# Shaping a minibinder against *Aquifex aeolicus* peroxiredoxin

Our target is a peroxiredoxin from *Aquifex aeolicus*: MEVVSLPRLGEPAPAFEAQTTFGPVKFPDDFKGQWVVLFSHPADFTPVCTTEFVAFAKNYEEFKKRNVQLIGLSVDSNFSHIAWVMNIKEKFGIEIPFPIIADHNMEVAKKYGMIHPAQSTTFTVRALFVIDDKGILRAMIYYPLTTGRNIREVIRLVDALQTADREGVATPADWVPEPQTWEFTEENTKVIVPPPTTYEDAVKRLQEGYECADWYICKKKV

Our starting design is an 89-residue minibinder: SNMMIRMKRMSDDTLRKLLFRVIRKLAPDADDDDVEELARVLVKVVRSADAFDNERDVKFLGRVVAVIFGFDKEEAEKDFKEALKKLLN

Computed backbone of the complex, before any changes:
Amino acid sequence: MEVVSLPRLGEPAPAFEAQTTFGPVKFPDDFKGQWVVLFSHPADFTPVCTTEFVAFAKNYEEFKKRNVQLIGLSVDSNFSHIAWVMNIKEKFGIEIPFPIIADHNMEVAKKYGMIHPAQSTTFTVRALFVIDDKGILRAMIYYPLTTGRNIREVIRLVDALQTADREGVATPADWVPEPQTWEFTEENTKVIVPPPTTYEDAVKRLQEGYECADWYICKKKV
Amino acid sequence: SNMMIRMKRMSDDTLRKLLFRVIRKLAPDADDDDVEELARVLVKVVRSADAFDNERDVKFLGRVVAVIFGFDKEEAEKDFKEALKKLLN
């Protein structure tokens, strides 16, 4: 049995080579000189994952301003990633401007401790890793399948790390770079209705009065 | 034409087998494993499709094949629709 341990903060990010939607990469070497947010999602064509990718895409300029490259990952094939990106554009009008790793053999997922058997034996959890411009792992977050990540918090975390490096300081609890950096709306209070599993239920879902962007992405107020 | 509705009512396995045959007609020389994986992916795309816009959704399936294999998008959309129509009859 292979024993897999979590990577450790302050150490070099585990190196790998992988195929992505933008072509092959050697990580972290191809990205030295910029920060990386590497994040996993359980599966393409699922609702929570789709909302996260749309949110990352909508905030991509904020990551670029901070010299951060986003890199997605799941165990889906590269064909799946390509089709999903096309589907997101078709349904939401949103382009995904960053590479997605096709970790079909789970080699990267295992190196980064992204497989948590109590959640799934075959899909990654919602893991996120912040790697600095020297390839050093600076932070990591592991979320369960049911909880979408707060993209604003990811940006805040990057700001905190970069501020600490630049100024030689620490940031206190609840630190923000400016007093009113982030606002939330009523849209942020809605939950995902579990997707239907049959064609008949999918057709019925669209007539049940939920707010749907697609049959598998329906929201309601709690 | 109600090709999308017919496909949406198939089991995943039946739909995957149909889509394999459609893709093979467009890409006769493609590796079997690639065609099989793309067929599995297209099942997910069919499940995502709007039941009320058959023409757009069928064209989109052809466009996905075109992007992945590097075919002309308009030609692949047409060829996909024709191959699908033939195999459903």

Let's look at the site. The target offers a helical surface bearing the hydrophobic Phe79, Ile82, Ala83 and Met86, followed by the charged Glu90 and Lys91. It also presents polar groups at Asp76, Ser77 and Ser80, and aromatic rings at Phe45, Tyr199, Trp215 and Tyr216. The binder covers most of this with helices 3 and 4, while its helix 1 reaches the target's Tyr199 and Glu200.

Every structure and binding effect we discuss is computed, and none has been tested experimentally. Each candidate is built on the best design so far, which we'll call the working design.

## 1. R9H

Versus the starting design, R9H is predicted to bind about equally well. In the binder's helix 1, histidine rests against target Tyr199 as arginine does, and a hydrogen bond replaces the salt bridge to target Glu200. That charge pair seems dispensable here. We keep the starting design.

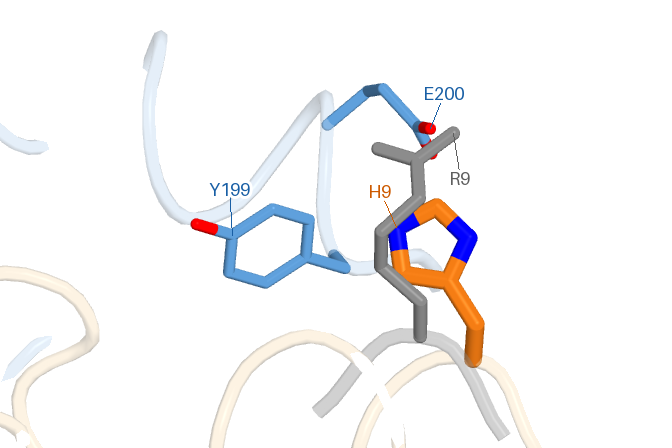
R9H beside target Tyr199 and Glu200, with the old side chain in gray, the new one in orange and target residues in blue. In every panel, a dashed line is a polar contact in that particular model; the text counts only contacts that most of the models share.

## 2. L38M, S48V and D57E

Where L38M, S48V and D57E are made, predicted affinity climbs sharply. In helix 3, Met38 keeps leucine's contact with target Phe79. Binder position 48 gives up hydrogen bonds to target Asn87 and Lys91, and the new valine lies against target Phe45 as well as Tyr216. In helix 4, the longer Glu57 forms a salt bridge to target Lys91, where aspartate has no lasting partner.

Elsewhere, binder Lys44, Asp50 and Phe69 pick up target Ser80, Trp215 and Phe79, respectively, while binder Lys8 and Arg9 leave target Tyr199. A nonpolar group among aromatic rings and an acid that reaches a lysine are both plausible gains, but we can't apportion credit. All three substitutions enter the working design.

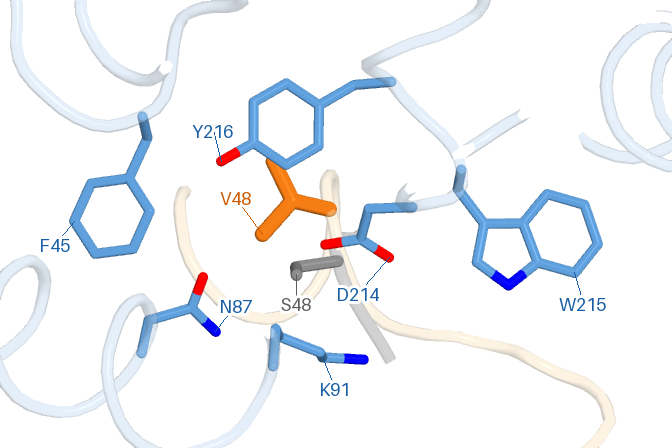
S48V among target Phe45, Asn87, Lys91, Asp214, Trp215 and Tyr216.

## 3. R9P, E37N and V41W

Relative to the working design, R9P, E37N and V41W greatly weaken the modeled association. Beforehand, binder Glu37 hydrogen-bonds to target Ser77, Val41 sits against target Phe79 and Ser80, and Arg9 has no persistent contact. Afterward, the binder cannot be placed reliably. Tryptophan may be too bulky, and proline may disrupt helix 1. We leave these behind.

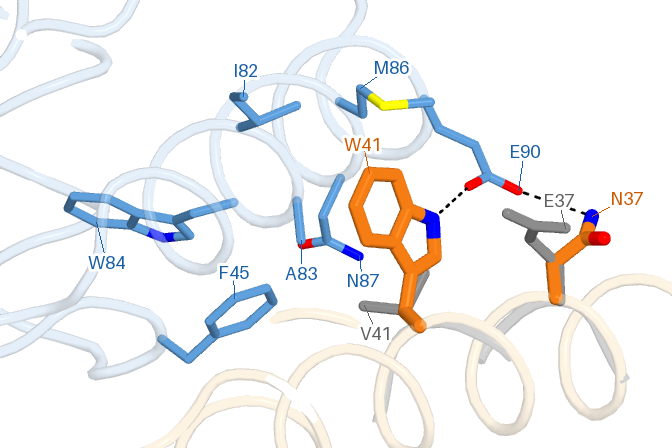
V41W and E37N, with the earlier binder overlaid on the new pose, near target residues including Phe45, Ile82, Ala83 and Met86.

## 4. F52D

Versus the working design, F52D is predicted to bind slightly better. Phe52, in a binder loop, touches target Val203 and Trp215, whereas aspartate holds on to nothing. Binder Ala51 also loses target Tyr199, but Lys8 and Arg9 regain it. Perhaps releasing the loop lets helix 1 settle back onto that ring. We carry Asp52 forward.

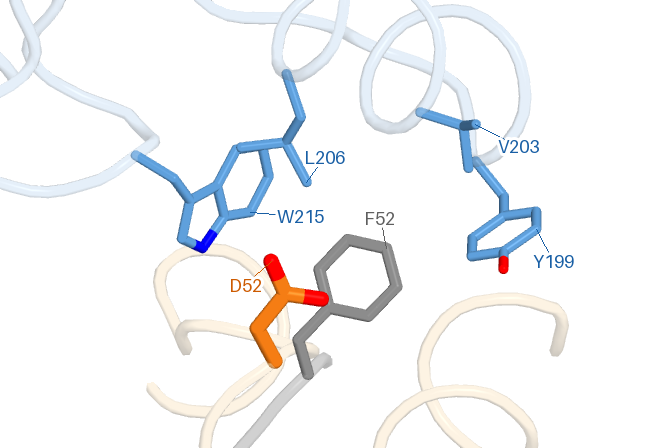
F52D with target Tyr199, Val203, Leu206 and Trp215.

## 5. V41Q, K44H and V67I

With V41Q, K44H and V67I, expected affinity falls steeply. In the working design, Val41 meets target Phe79 and Ser80, and Val67 meets target Met86. Binder Lys44 lies along target Phe45, pairs with Asp76 and hydrogen-bonds to Ser80. Histidine, shorter and mostly neutral, probably can't do all that, although the new pose is too uncertain to single out a cause. The working design stands.

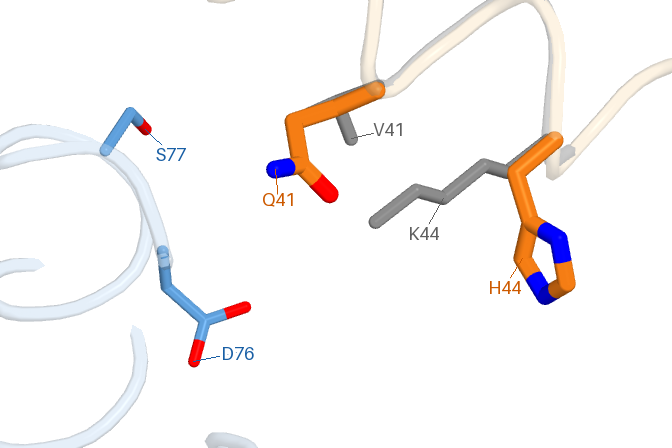
V41Q and K44H near target Asp76 and Ser77, with the earlier binder overlaid on the new pose.

## 6. V48N

V48N, on its own, greatly weakens the predicted association. This helix 3 position keeps target Tyr216 and gains a backbone hydrogen bond to Lys91, but loses Phe45. Although binder Arg47 picks up target Trp215, binder Lys44 and Phe69 lose target Ser80 and Phe79, and binder Asp50 approaches the like-charged target Asp214.

Notice how asparagine resembles the original serine: both are polar, and neither engages target Phe45. We can infer that this aromatic patch prefers a nonpolar partner, and Val48 stays.

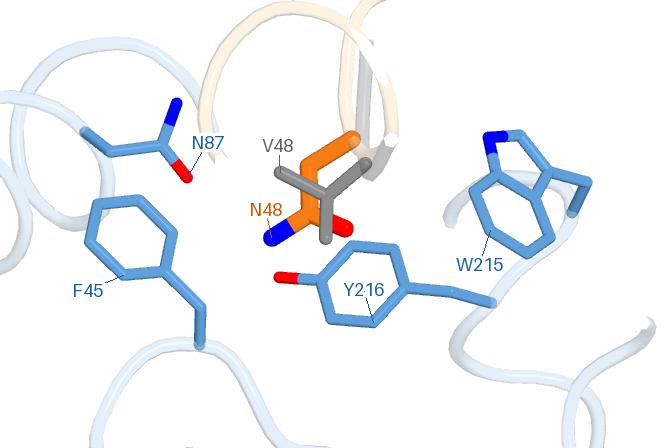
V48N among target Phe45, Asn87, Trp215 and Tyr216.

## 7. K8L, M38L and D52L

A candidate with K8L, M38L and D52L is expected to bind about as well as the working design. Binder Leu8 keeps target Tyr199 but drops Trp215, which binder Val48 picks up. Leu38 only grazes target Phe79, and loop position 52 stays free. Binder Ile68 and Phe69 lose target Ile82 and Phe79. The contacts don't explain why these losses cost so little. We adopt nothing.

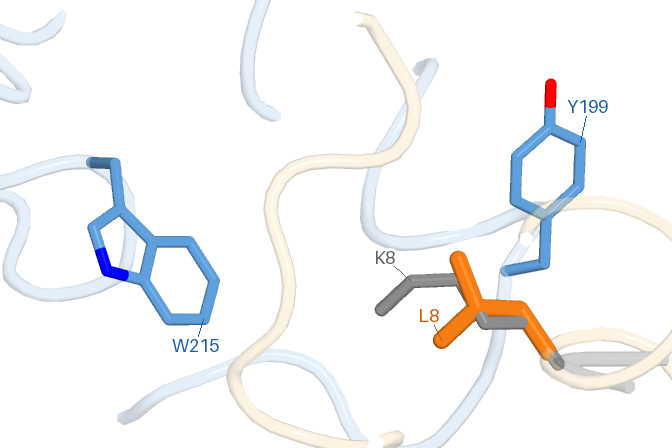
K8L beside target Tyr199 and Trp215.

## 8. I5L

Where I5L is made, computed affinity is essentially preserved. Either isomer gives helix 1 a nonpolar surface against target Tyr199, which may explain the tie. Binder Ala51 gains that ring as Arg9 leaves it, while binder Arg56 loses its hydrogen bond to target Glu90's backbone and nears the positive target Lys91. We keep Ile5.

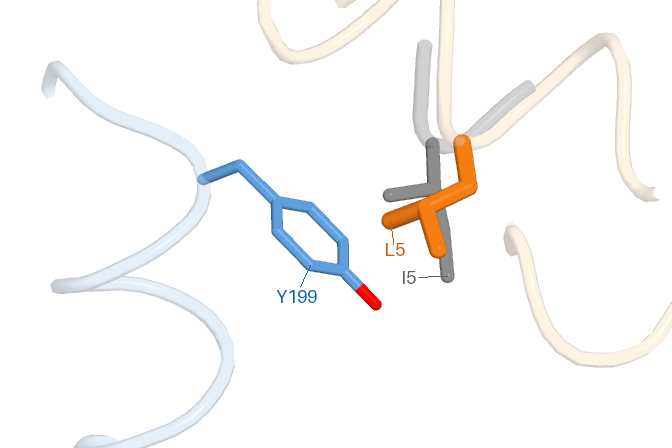
I5L beside target Tyr199.

## 9. I5L, D31S and N54D

Relative to the working design, I5L, D31S and N54D hardly alter the modeled association. Again binder Leu5 touches target Tyr199 and Arg9 lets go. Binder positions 31, in a loop, and 54, in helix 4, have no regular target partner before or after, presumably why they tolerate change. None is retained.

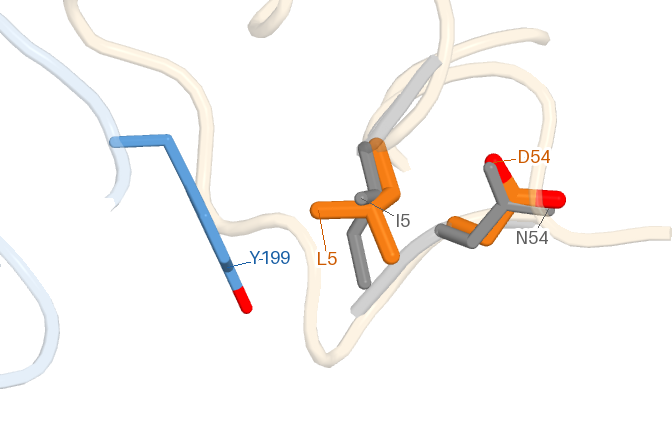
I5L and N54D with target Tyr199.

## 10. K8L, A49S and N54P

With K8L, A49S and N54P, the candidate is predicted to bind about equally well. Binder Leu8 holds target Tyr199 but loses Trp215. In the loop, Ser49 makes a backbone hydrogen bond to that tryptophan, which alanine merely brushes, and Pro54 stays off the target. Meanwhile, binder Lys44 loses its hydrogen bond to target Ser80, and Glu57 its salt bridge to target Lys91. Gains and losses may cancel, and the working design is unchanged.

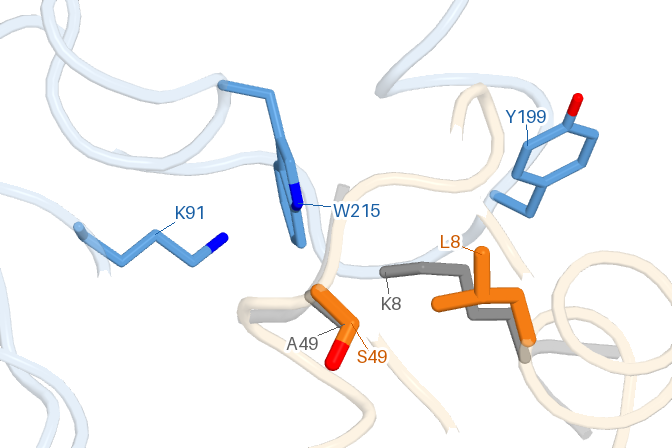
K8L and A49S with target Lys91, Tyr199 and Trp215.

## 11. R9M, D52M and R63Y

Where R9M, D52M and R63Y are made, predicted affinity drops a long way. No trustworthy pose emerges, so consider what we remove. Binder Arg9 touches target Tyr199, and Asp52 is unengaged. Arg63, in helix 4, lies against target Met86 and pairs with Glu90. Tyrosine can't supply that charge, making it a reasonable but unproven suspect. We discard the set.

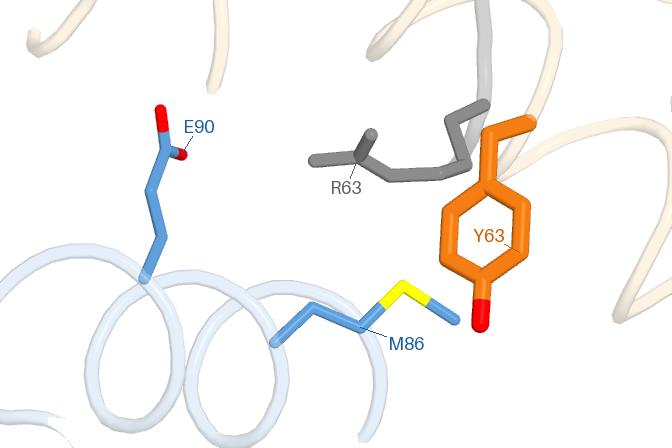
R63Y beside target Met86 and Glu90.

## 12. I5Y, E37I and D50F

Together, I5Y, E37I and D50F severely weaken the computed association. The working design has Ile5 on target Tyr199, Glu37 on target Ser77 and Phe79, and Asp50 on target Trp215. Isoleucine's side chain can't hydrogen-bond to that serine, and the added rings may crowd the interface. With the new placement in doubt, these remain guesses. We keep none.

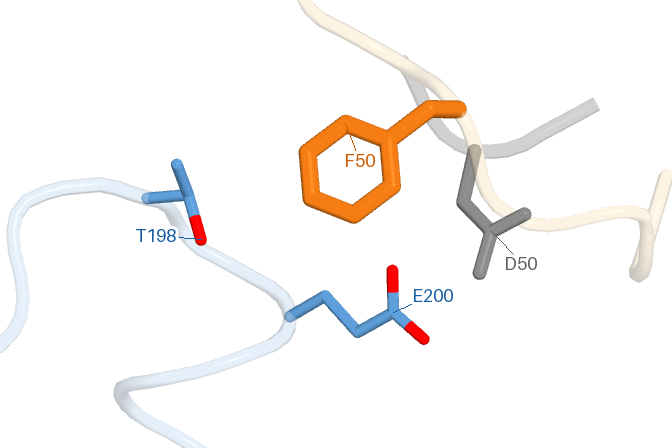
D50F near target Thr198 and Glu200, with the earlier binder overlaid on the new pose.

## 13. K8L, V41T and F60L

Versus the working design, the candidate with K8L, V41T and F60L is predicted to bind far worse. Binder Leu8 drops target Trp215, while Thr41 keeps valine's contacts. In helix 4, Phe60 spans target Met86, Asn87 and Glu90, but leucine reaches only Glu90. Binder Glu57 also nears the negative target Asp214. Since K8L appears in neutral candidates, losing the broad ring is a plausible cause, though it isn't isolated. The working design stays.

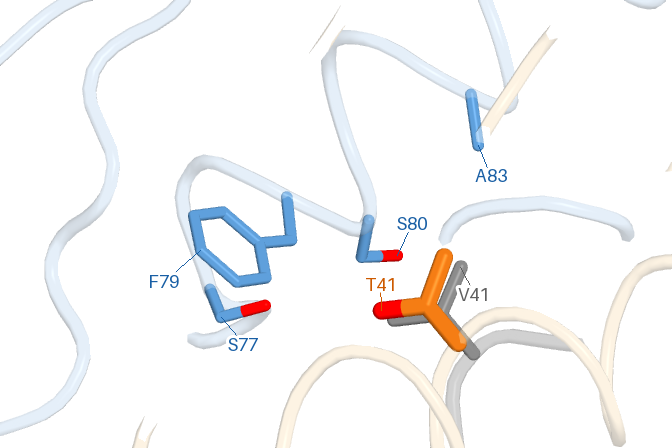
V41T with target Ser77, Phe79, Ser80 and Ala83.

## 14. V41T, V67Y and I68Q

Where V41T, V67Y and I68Q are made, expected affinity declines. Yet binder Thr41 and Gln68 add hydrogen bonds to the target backbone at Ser80 and Phe79, and Tyr67 reaches target Ile82 as well as Met86. Binder Phe69 loses target Phe79, and Ala51 replaces Arg9 on target Tyr199. Burying polar groups from helix 4 against a hydrophobic surface may cost more than the new bonds repay. We pass on this candidate.

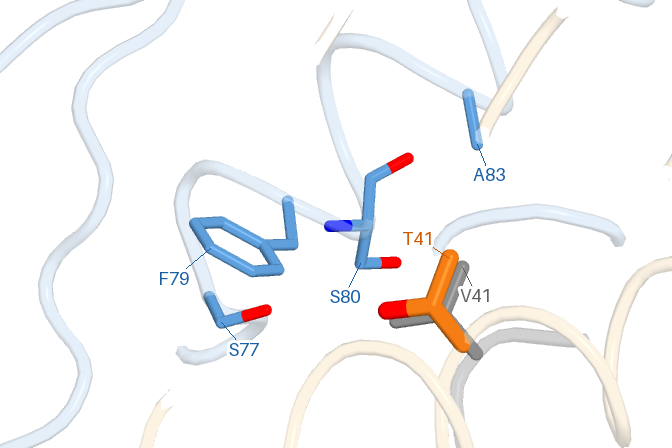
V41T beside target Ser77, Phe79, Ser80 and Ala83.

## 15. M7Q, V41T and D50N

Relative to the working design, M7Q, V41T and D50N greatly weaken the predicted association. Beforehand, Met7 in helix 1 has no stable target contact, Val41 meets target Phe79 and Ser80, and the loop's Asp50 meets target Trp215. The new arrangement is unreliable, so contacts can't explain the loss. Met7 or Asp50 might support the binder's own shape. Nothing carries forward.

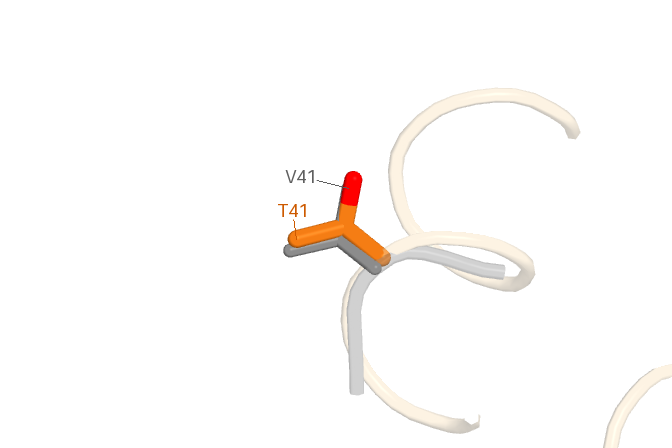
V41T, with the earlier binder overlaid on the new pose.

## 16. V41T and L87V

Versus the working design, the candidate with V41T and L87V is predicted to bind better. Threonine, branched like valine, keeps helix 3 against target Phe79 and Ser80 and adds a hydrogen bond to the Ser80 backbone. Binder position 87, in helix 5, has no sustained target contact either way.

That bond is an attractive explanation, but V41T is never tried alone, and its earlier appearances suggest that accompanying substitutions can outweigh any benefit. We keep both substitutions.

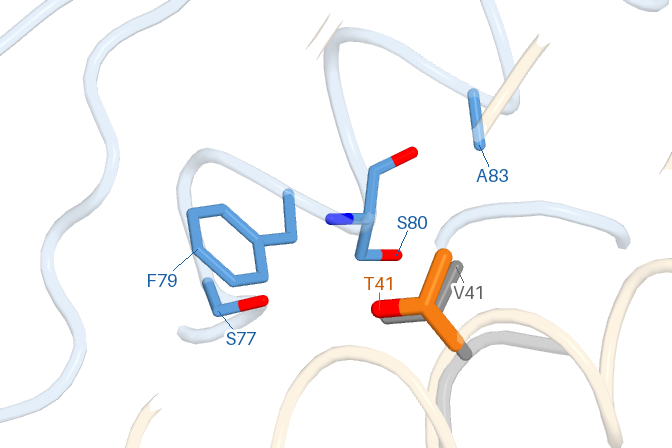
V41T among target Ser77, Phe79, Ser80 and Ala83.

## What this target wants

Our best design carries L38M, V41T, S48V, F52D, D57E and L87V. It has a confidently modeled interface and is predicted to bind far better than the start.

Here is its sequence: SNMMIRMKRMSDDTLRKLLFRVIRKLAPDADDDDVEEMARTLVKVVRVADADDNEREVKFLGRVVAVIFGFDKEEAEKDFKEALKKVLN

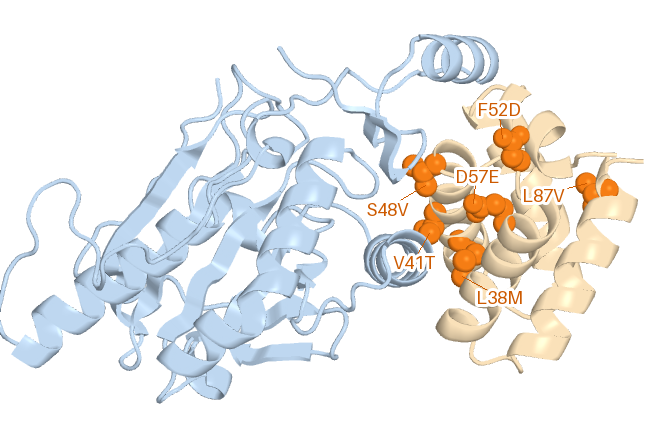
The final complex, with the target in pale blue, the binder in pale orange and side chains that differ from the start as orange spheres.

The predictions favor a largely nonpolar core on binder helices 3 and 4. That means valine at 48 against target Phe45 and Tyr216, a broad ring at 60 across target Met86 and Asn87, and hydrophobic side chains at 38, 64, 67 and 68 over the target surface from Phe79 to Met86. Binder position 41 appears to suit a small branched residue, with threonine able to bond to the target backbone.

Around that core, they favor long, charged binder side chains: Glu37 for target Ser77, Lys44 for target Asp76, Arg56 and Arg63 for target Glu90 and, less strictly, Glu57 for target Lys91. Helix 1 is more forgiving where it meets target Tyr199, and binder position 52 needs no aromatic ring.

The clearest thing to avoid is a polar residue at binder position 48. With less certainty, because the substitutions come in groups, the predictions also disfavor bulk at 41, a smaller residue at 60, polar groups at 67 and 68, and removing the charges at 37, 44, 50 or 63. On this surface, an added hydrogen bond looks most useful when the nonpolar packing around it survives.